# Swaps in a minibinder against a CGNR zinc finger protein

The target was a zinc finger CGNR domain-containing protein from Actinomycetes, possibly a single domain of it.

Target sequence: MLDDEALMQALNSTPVVDGRRRDLWRDDHELDRWAREHGGHGGDAERRWLRTARDALLAVESGAPAEPRLRRILAGVRKVPRPVPSGIEWHVEMPPERRPAVELVLAWADVKERLPGRLRPCGNPDCRLFLLDRSRANTARWCSMKTCGNRLKARRHQARTRETETGTGTETGPEAGTGTETGTGTGTETS

Starting minibinder: MSKKSEEELYEIAKEILEEEAEEYNEDIMPDGVIDLILSAYEEGDNEEEKINFMREEASDLAKALGLENSEENAELYVKILKKFLERQ

Predicted structure:
Amino acid sequence: MLDDEALMQALNSTPVVDGRRRDLWRDDHELDRWAREHGGHGGDAERRWLRTARDALLAVESGAPAEPRLRRILAGVRKVPRPVPSGIEWHVEMPPERRPAVELVLAWADVKERLPGRLRPCGNPDCRLFLLDRSRANTARWCSMKTCGNRLKARRHQARTRETETGTGTETGPEAGTGTETGTGTGTETS
Amino acid sequence: MSKKSEEELYEIAKEILEEEAEEYNEDIMPDGVIDLILSAYEEGDNEEEKINFMREEASDLAKALGLENSEENAELYVKILKKFLERQ
Repeated sequence: MLDDEALMQALNSTPVVDGRRRDLWRDDHELDRWAREHGGHGGDAERRWLRTARDALLAVESGAPAEPRLRRILAGVRKVPRPVPSGIEWHVEMPPERRPAVELVLAWADVKERLPGRLRPCGNPDCRLFLLDRSRANTARWCSMKTCGNRLKARRHQARTRETETGTGTETGPEAGTGTETGTGTGTETS
Repeated sequence: MSKKSEEELYEIAKEILEEEAEEYNEDIMPDGVIDLILSAYEEGDNEEEKINFMREEASDLAKALGLENSEENAELYVKILKKFLERQ
């Protein structure tokens, strides 16, 4: 079963890099590796369903209706009781090749139920990443302070430097690191 | 006589998409376009309903991915859907 971190890796698999959307799951080998870490076997059918499920969840989180997007992914998926010596055990039956995709959708549904309002897009409008805010305050704005909070500060500084230097760009720091600290702050706003 | 399997339908849609490759905008992964085709195939009772579904779903996906100019792409996807339906 997928945990919250695996769900967030999937939702964040299309980051904006250098102003353009980059689909990390375009690389079949990397997607197969991810799938095998999360109960899959790799292969064309698994990759197809995983990309389909990720895109469906992105659409739903952007306001699209869920049912048309999830219908084919969940087709034939059933929760069935099975007798065991101690009583009843509940099973989710699904086509094997759809298992990672179905588990992704189920993990998303579980997060929405357990942690209502905590799955949100990053506050940086140029960033297409999501955050899952587990803090008590529930006020995180950035996917990480290192990734987006600092990048917004660097971009503002660069824009001002450009205006004064007349066409010579200032070197932008290449990265704010990817070690995603769950921001406990409210962002960089001073008011 | 026998109904085509999910895999058979997928391969047909993939072949049609590859035939249209020069017109295809790669902003949406081929798997995503093929999924839209198969979803539209299952939708509605007639071709008009399937086409309307395809346009709406392509627009929603384009918005979610931050893509511009999706109307031209939606009509390409409708063209591909029509070719898919002809092969059924």

All structures and outcomes described here came from computer modelling, so they are plausible predictions that no experiment has checked.

## E57Y

The E57Y candidate was predicted to bind far better than the starting design. Glu57, in the binder's third helix, had formed a salt bridge and a backbone hydrogen bond with target Arg69. Tyrosine gave these up but still lay against the arginine, which suggests that a broad ring suited this spot better than a charge. Binder Phe53 also reached Arg69, and at target Arg72 a hydrogen bond from binder Ser39 replaced the salt bridge from binder Glu42. This candidate became the reference, the best design so far, on which further swaps were made.

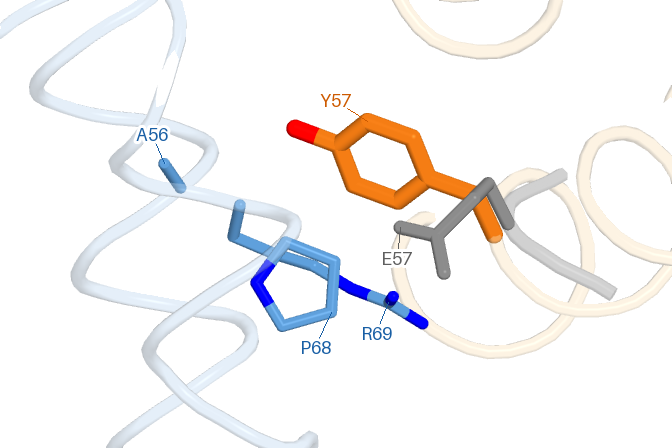
E57Y beside target Ala56, Pro68 and Arg69, with the old side chain in gray, the new one in orange and target residues in blue. Throughout, dashed lines are the polar contacts of just the one model drawn; the text goes by what most predictions agree on, which may be fewer bonds.

## L38I

With L38I, the predicted effect was negative. Both side chains at this second-helix position touched target Arg72, but binder Glu6 lost its salt bridge to target Arg48, and binder Phe53 left target Arg69. Isoleucine branches closer to the backbone and may have disturbed the local fit. Leu38 stayed.

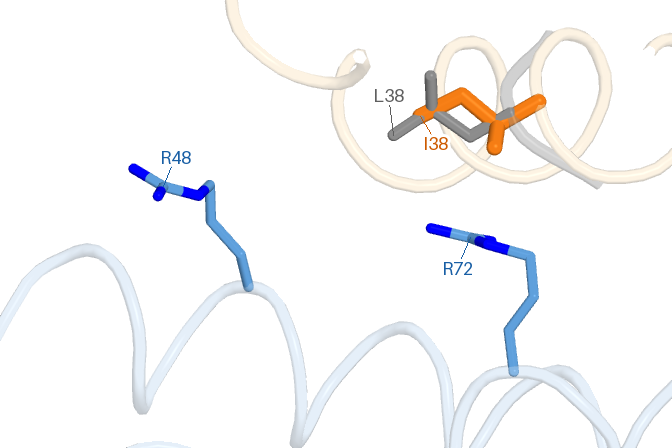
L38I with target Arg48 and Arg72.

## E6N

E6N was also predicted to bind worse than the reference. From the binder's first helix, Glu6 had formed salt bridges with target Arg48 and Arg72 and rested against target Trp49. Asparagine, shorter and neutral, held no lasting contact, so the position probably needed reach, negative charge or both. The swap was dropped.

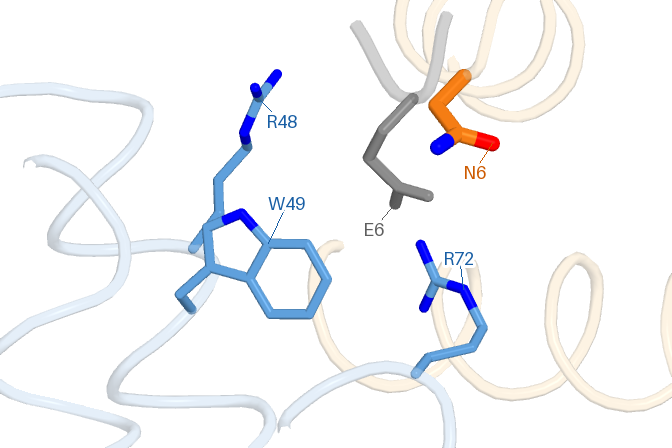
E6N with target Arg48, Trp49 and Arg72.

## M29F and L67V

Together, the loop swaps M29F and L67V had a negative predicted effect. Binder Met29 had lain against target Arg26 and Arg51, whereas phenylalanine met target Thr14, Arg21 and Asp23 as the binder repositioned. Binder Leu67 had touched Arg21, a contact that the smaller valine did not sustain. Either swap could have been responsible, and neither was kept.

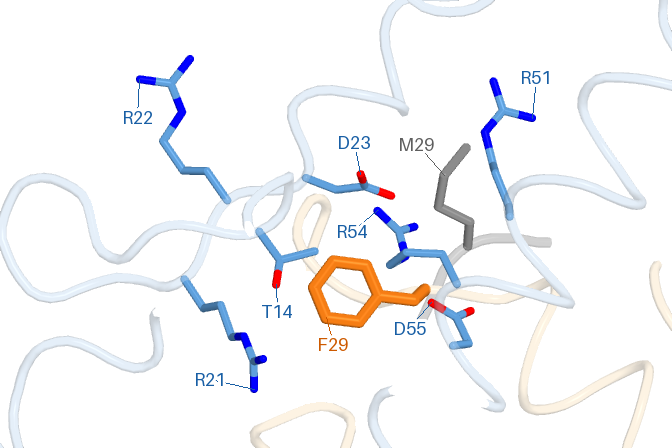
M29F with target Thr14, Arg21, Arg22, Asp23, Arg51, Arg54 and Asp55.

## A64V

The candidate carrying A64V was predicted to bind far worse. Ala64, in the binder's third helix, had touched target Leu58 and hydrogen-bonded through its backbone to target Arg128. Valine added contact with target Ala59 but lost that bond. A branched side chain may have been too bulky for such a close approach, and alanine was retained.

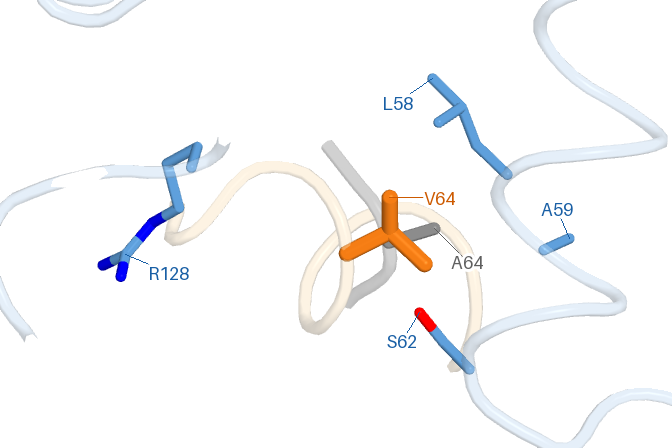
A64V with target Leu58, Ala59, Ser62 and Arg128.

## E26P and D45K

For E26P combined with D45K, the predicted effect was positive. Binder Glu26 had only grazed target Arg26, while proline formed a backbone hydrogen bond to it. The binder shifted, and the same loop gained a salt bridge from Asp27 to target Arg20, a backbone pairing of Asp27 with target Asp23, and contact between Ile28 and target Thr14.

Proline restricts the backbone and may have favored this loop shape. Binder position 45, in another loop, had no persistent target contact before or after, though an indirect contribution remained possible. Both swaps entered the new reference.

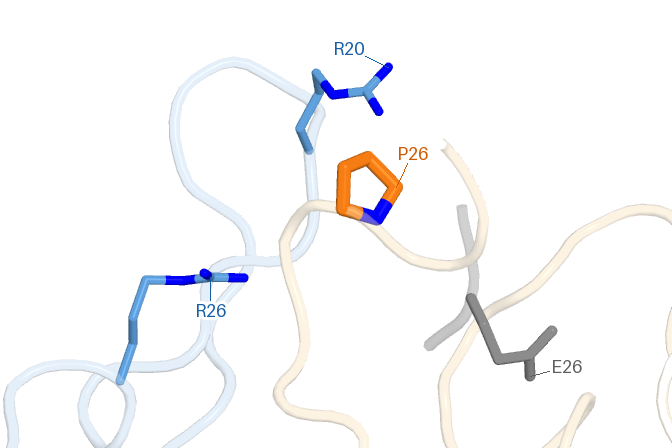
E26P with target Arg20 and Arg26, the old binder superimposed on the new pose.

## Y10D

Y10D was predicted to bind worse. In the binder's first helix, Tyr10 had rested against target Arg48, and aspartate replaced that contact with a salt bridge. Meanwhile, binder Asp27, Asp31 and Ala64 lost backbone hydrogen bonds to the target. The charge pair apparently did not make up for the ring, so Tyr10 stayed.

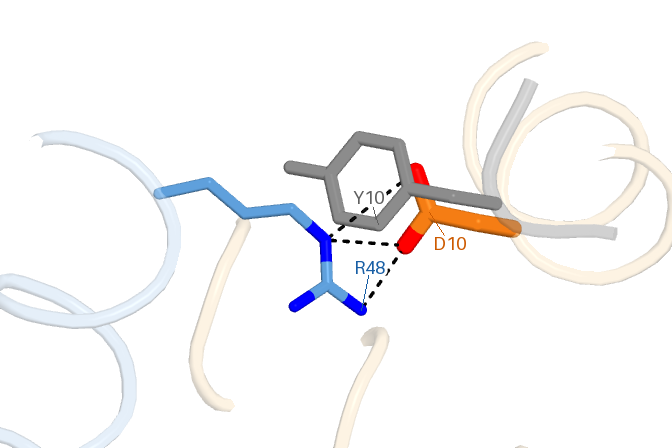
Y10D with target Arg48.

## L38Y

The predicted effect of L38Y was strongly negative. Binder Leu38 had sat against target Arg72, but with tyrosine the model could not place the binder reliably, leaving no contacts to interpret. The ring may have been too large. Taken with the isoleucine result, this suggested a position sensitive to shape, and leucine remained.

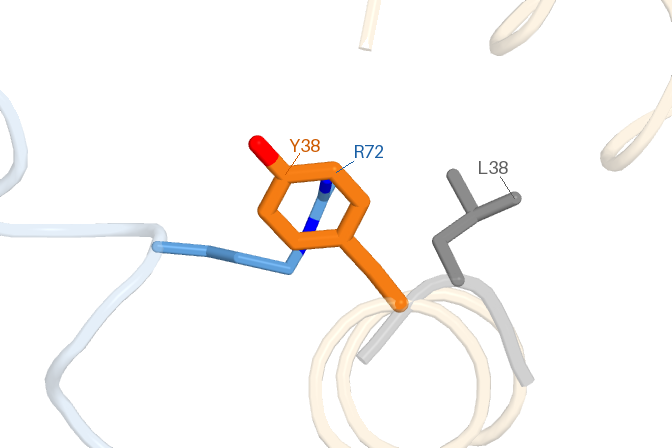
L38Y with target Arg72, the variant superimposed on the earlier design's pose.

## Y10M

With Y10M, the binder was predicted to bind far worse. Methionine still touched target Arg48, yet binder Asp27 lost its links to target Arg20 and Asp23, and binder Ile28 left target Thr14. The local contact did not explain these more distant losses. Since neither aspartate nor methionine matched tyrosine, its flat ring may have helped to orient the binder. The reference was unchanged.

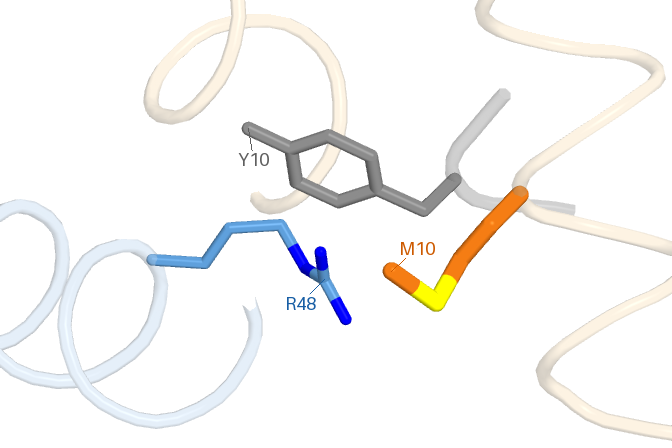
Y10M with target Arg48.

## P26D

P26D had a negative predicted effect. The backbone hydrogen bond from binder Pro26 to target Arg26 disappeared, and aspartate made only a glancing contact, much as the original glutamate had. With binder Lys45 still present, this supported a contribution from proline itself, probably through loop shape. Pro26 was kept.

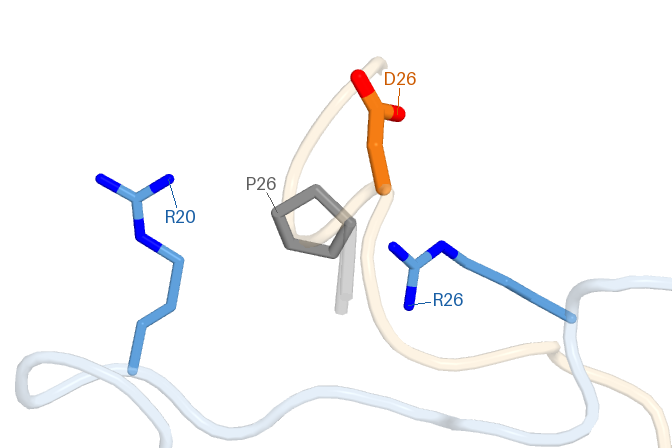
P26D with target Arg20 and Arg26.

## Y57M and L61M

The candidate combining Y57M and L61M, both in the third helix, was predicted to bind far worse. Binder Tyr57 had by now covered target Pro65 and Pro68, while methionine reached only Pro68. Binder Leu61 had brushed target Asp55, Ala59 and Arg69, and its replacement brushed only Arg69. Binder Asp27 and Ile28 also lost contacts. Aromatic rings often stack well on proline, so removing tyrosine was a plausible cause, but the swaps were not separated. Both were discarded.

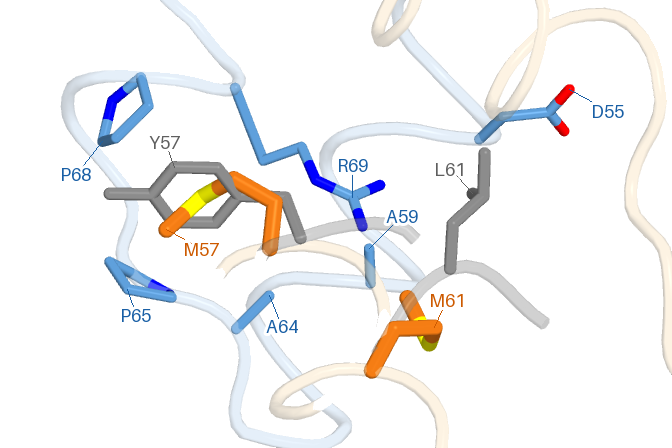
Y57M and L61M with target Asp55, Ala59, Ala64, Pro65, Pro68 and Arg69.

## D35N

For D35N, the predicted effect was negative. Asp35, in the binder's second helix, had touched target Thr52 and formed a salt bridge with target Arg72. Asparagine kept the Thr52 contact and hydrogen-bonded to Arg72 and the backbone of target Arg69. Because the two side chains are similar in size, the missing charge was the likely cost. The swap was not adopted.

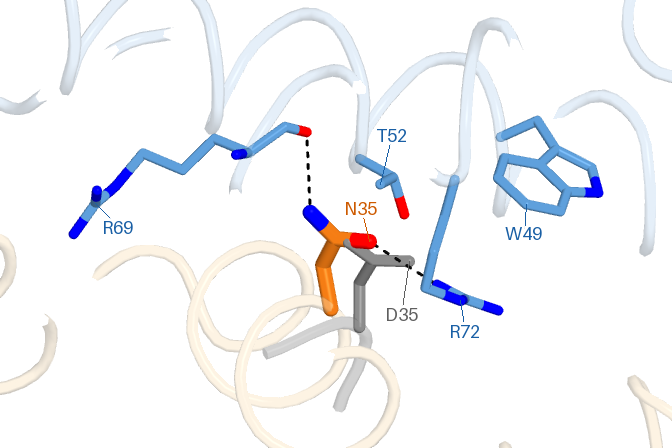
D35N with target Trp49, Thr52, Arg69 and Arg72.

## E42V

E42V was predicted to bind far worse than the reference. Glu42, farther along the binder's second helix, had lain against target Arg72 and, in this reference, again formed a salt bridge with it. Valine made no lasting contact, and binder Asp31 lost its hold on target Arg48 and Thr52. A short, nonpolar side chain presumably could neither reach nor complement the arginine. Glutamate stayed.

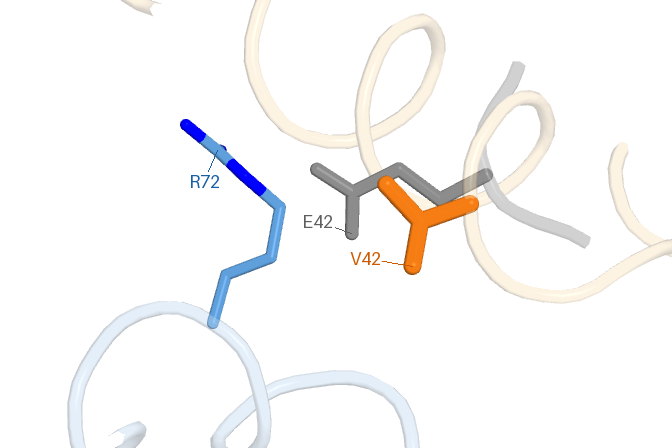
E42V with target Arg72.

## E42T

The predicted effect of E42T was negative too, though less severe. Threonine likewise lost the contact with target Arg72, while binder Asp35 gained a salt bridge to target Arg69. That bridge, or a hydroxyl better suited to solvent, may have softened the loss. Both replacements were short, neutral and branched near the backbone, which is unfavorable in a helix. The reference kept Glu42.

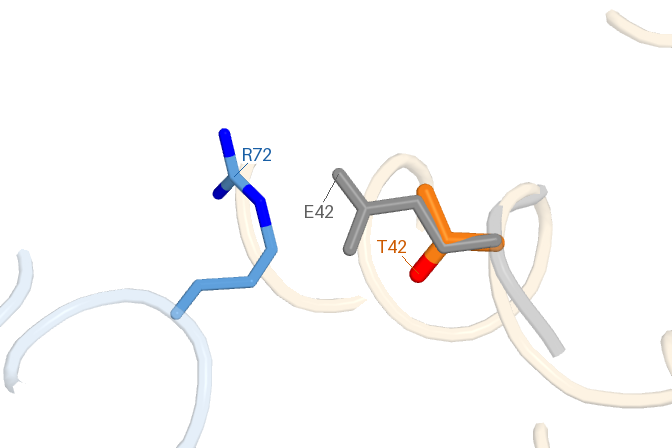
E42T with target Arg72.

## D35E

The D35E candidate was predicted to bind far worse. Glutamate preserved both the contact with target Thr52 and the salt bridge to target Arg72, and also lay against that arginine, so the contacts did not account for the drop. Its extra length may have fitted poorly. Alongside D35N, this suggested that both charge and size mattered, and binder Asp35 remained.

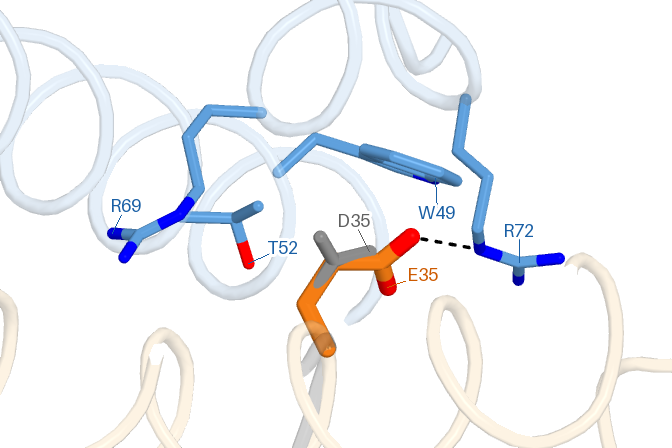
D35E with target Trp49, Thr52, Arg69 and Arg72.

## L65Y

L65Y was predicted to bind better. At the end of the binder's third helix, Leu65 had touched target Asp55 and made a backbone hydrogen bond to target Arg21. Tyrosine kept both, extended over target Ala59 and hydrogen-bonded to the backbone of Asp55. A larger ring with a polar tip seemed to suit this partly polar surface.

The binder also resettled: its Tyr24 met target Arg26 and its Glu6 regained target Trp49, while its Ile28 lost contacts and its Glu7 came close to the similarly charged target Asp44. This candidate became the reference.

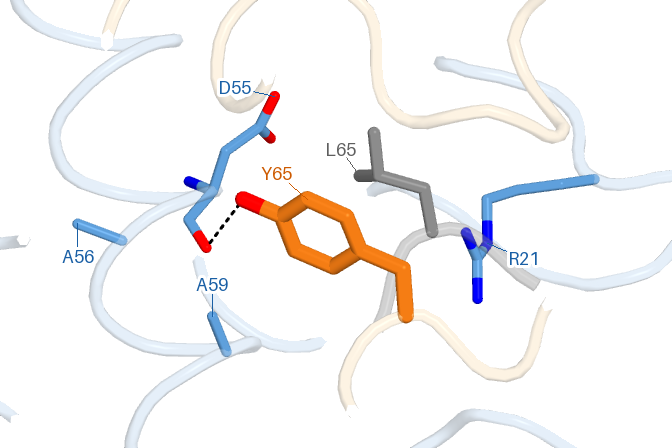
L65Y with target Arg21, Asp55, Ala56 and Ala59.

## M29R

M29R had a strongly negative predicted effect. In the reference, binder Met29 had nestled against target Thr14, Arg21 and Asp55. Arginine instead lay beside target Arg51, bringing positive charges together, and the binder moved so that its Tyr24 left target Arg26. Repulsion and the loss of methionine's fit probably both contributed. The swap was rejected.

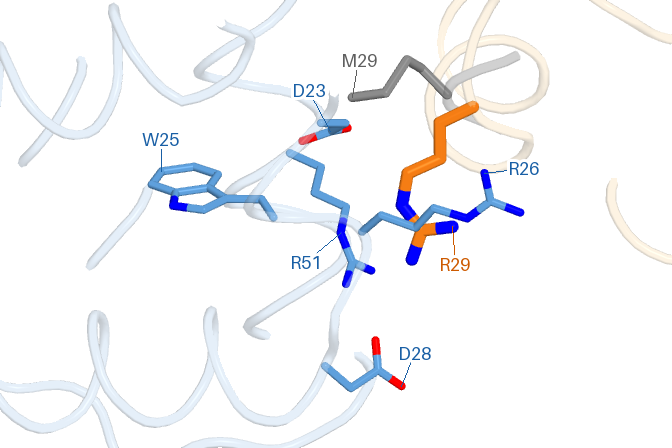
M29R with target Asp23, Trp25, Arg26, Asp28 and Arg51, the old binder superimposed on the new pose.

## The final design

The best design overall carried E26P, D45K, E57Y and L65Y. It was predicted to bind far better than the start, with a confidently modelled interface.

Final sequence: MSKKSEEELYEIAKEILEEEAEEYNPDIMPDGVIDLILSAYEEGKNEEEKINFMREYASDLAKAYGLENSEENAELYVKILKKFLERQ

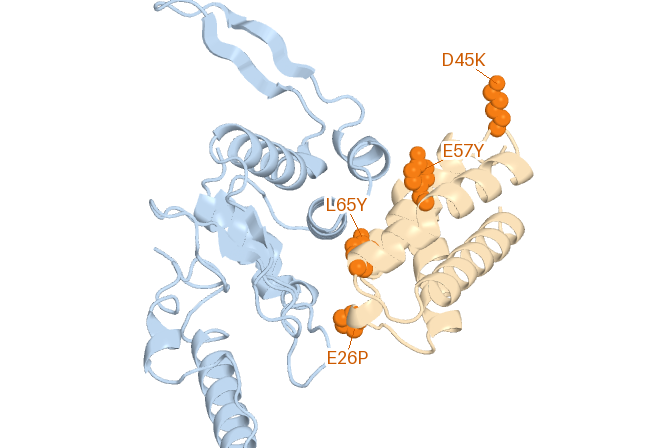
The whole final complex, with the target in pale blue, the binder in pale orange and side chains that differ from the start as orange spheres.

## What the predictions favored

Around target Arg72, the predictions favored acids of the right length: binder Glu6, Asp35 and Glu42, with Leu38 providing nonpolar contact. Neutral replacements of those acids, a longer acid at position 35 and reshaping of position 38 were all predicted to bind worse.

Acids were not preferred beside every arginine, however. Tyrosine was favored at binder position 10, against target Arg48, and at position 57, which began beside target Arg69 and ended over target Pro65 and Pro68. It was also favored at binder position 65, where it covered target Asp55 and Ala59 and added a hydrogen bond. Neighboring binder position 64 did better with a small alanine than with valine.

In the binder's first loop, the predictions favored proline at position 26 and a flexible, uncharged methionine at position 29, and argued against a positive charge near target Arg51. The value of binder Lys45 was never isolated. Like-charge pairs also remained untested, including binder Glu7 and Glu11 near target Asp44, and binder Asp31 near target Asp23 and Asp55.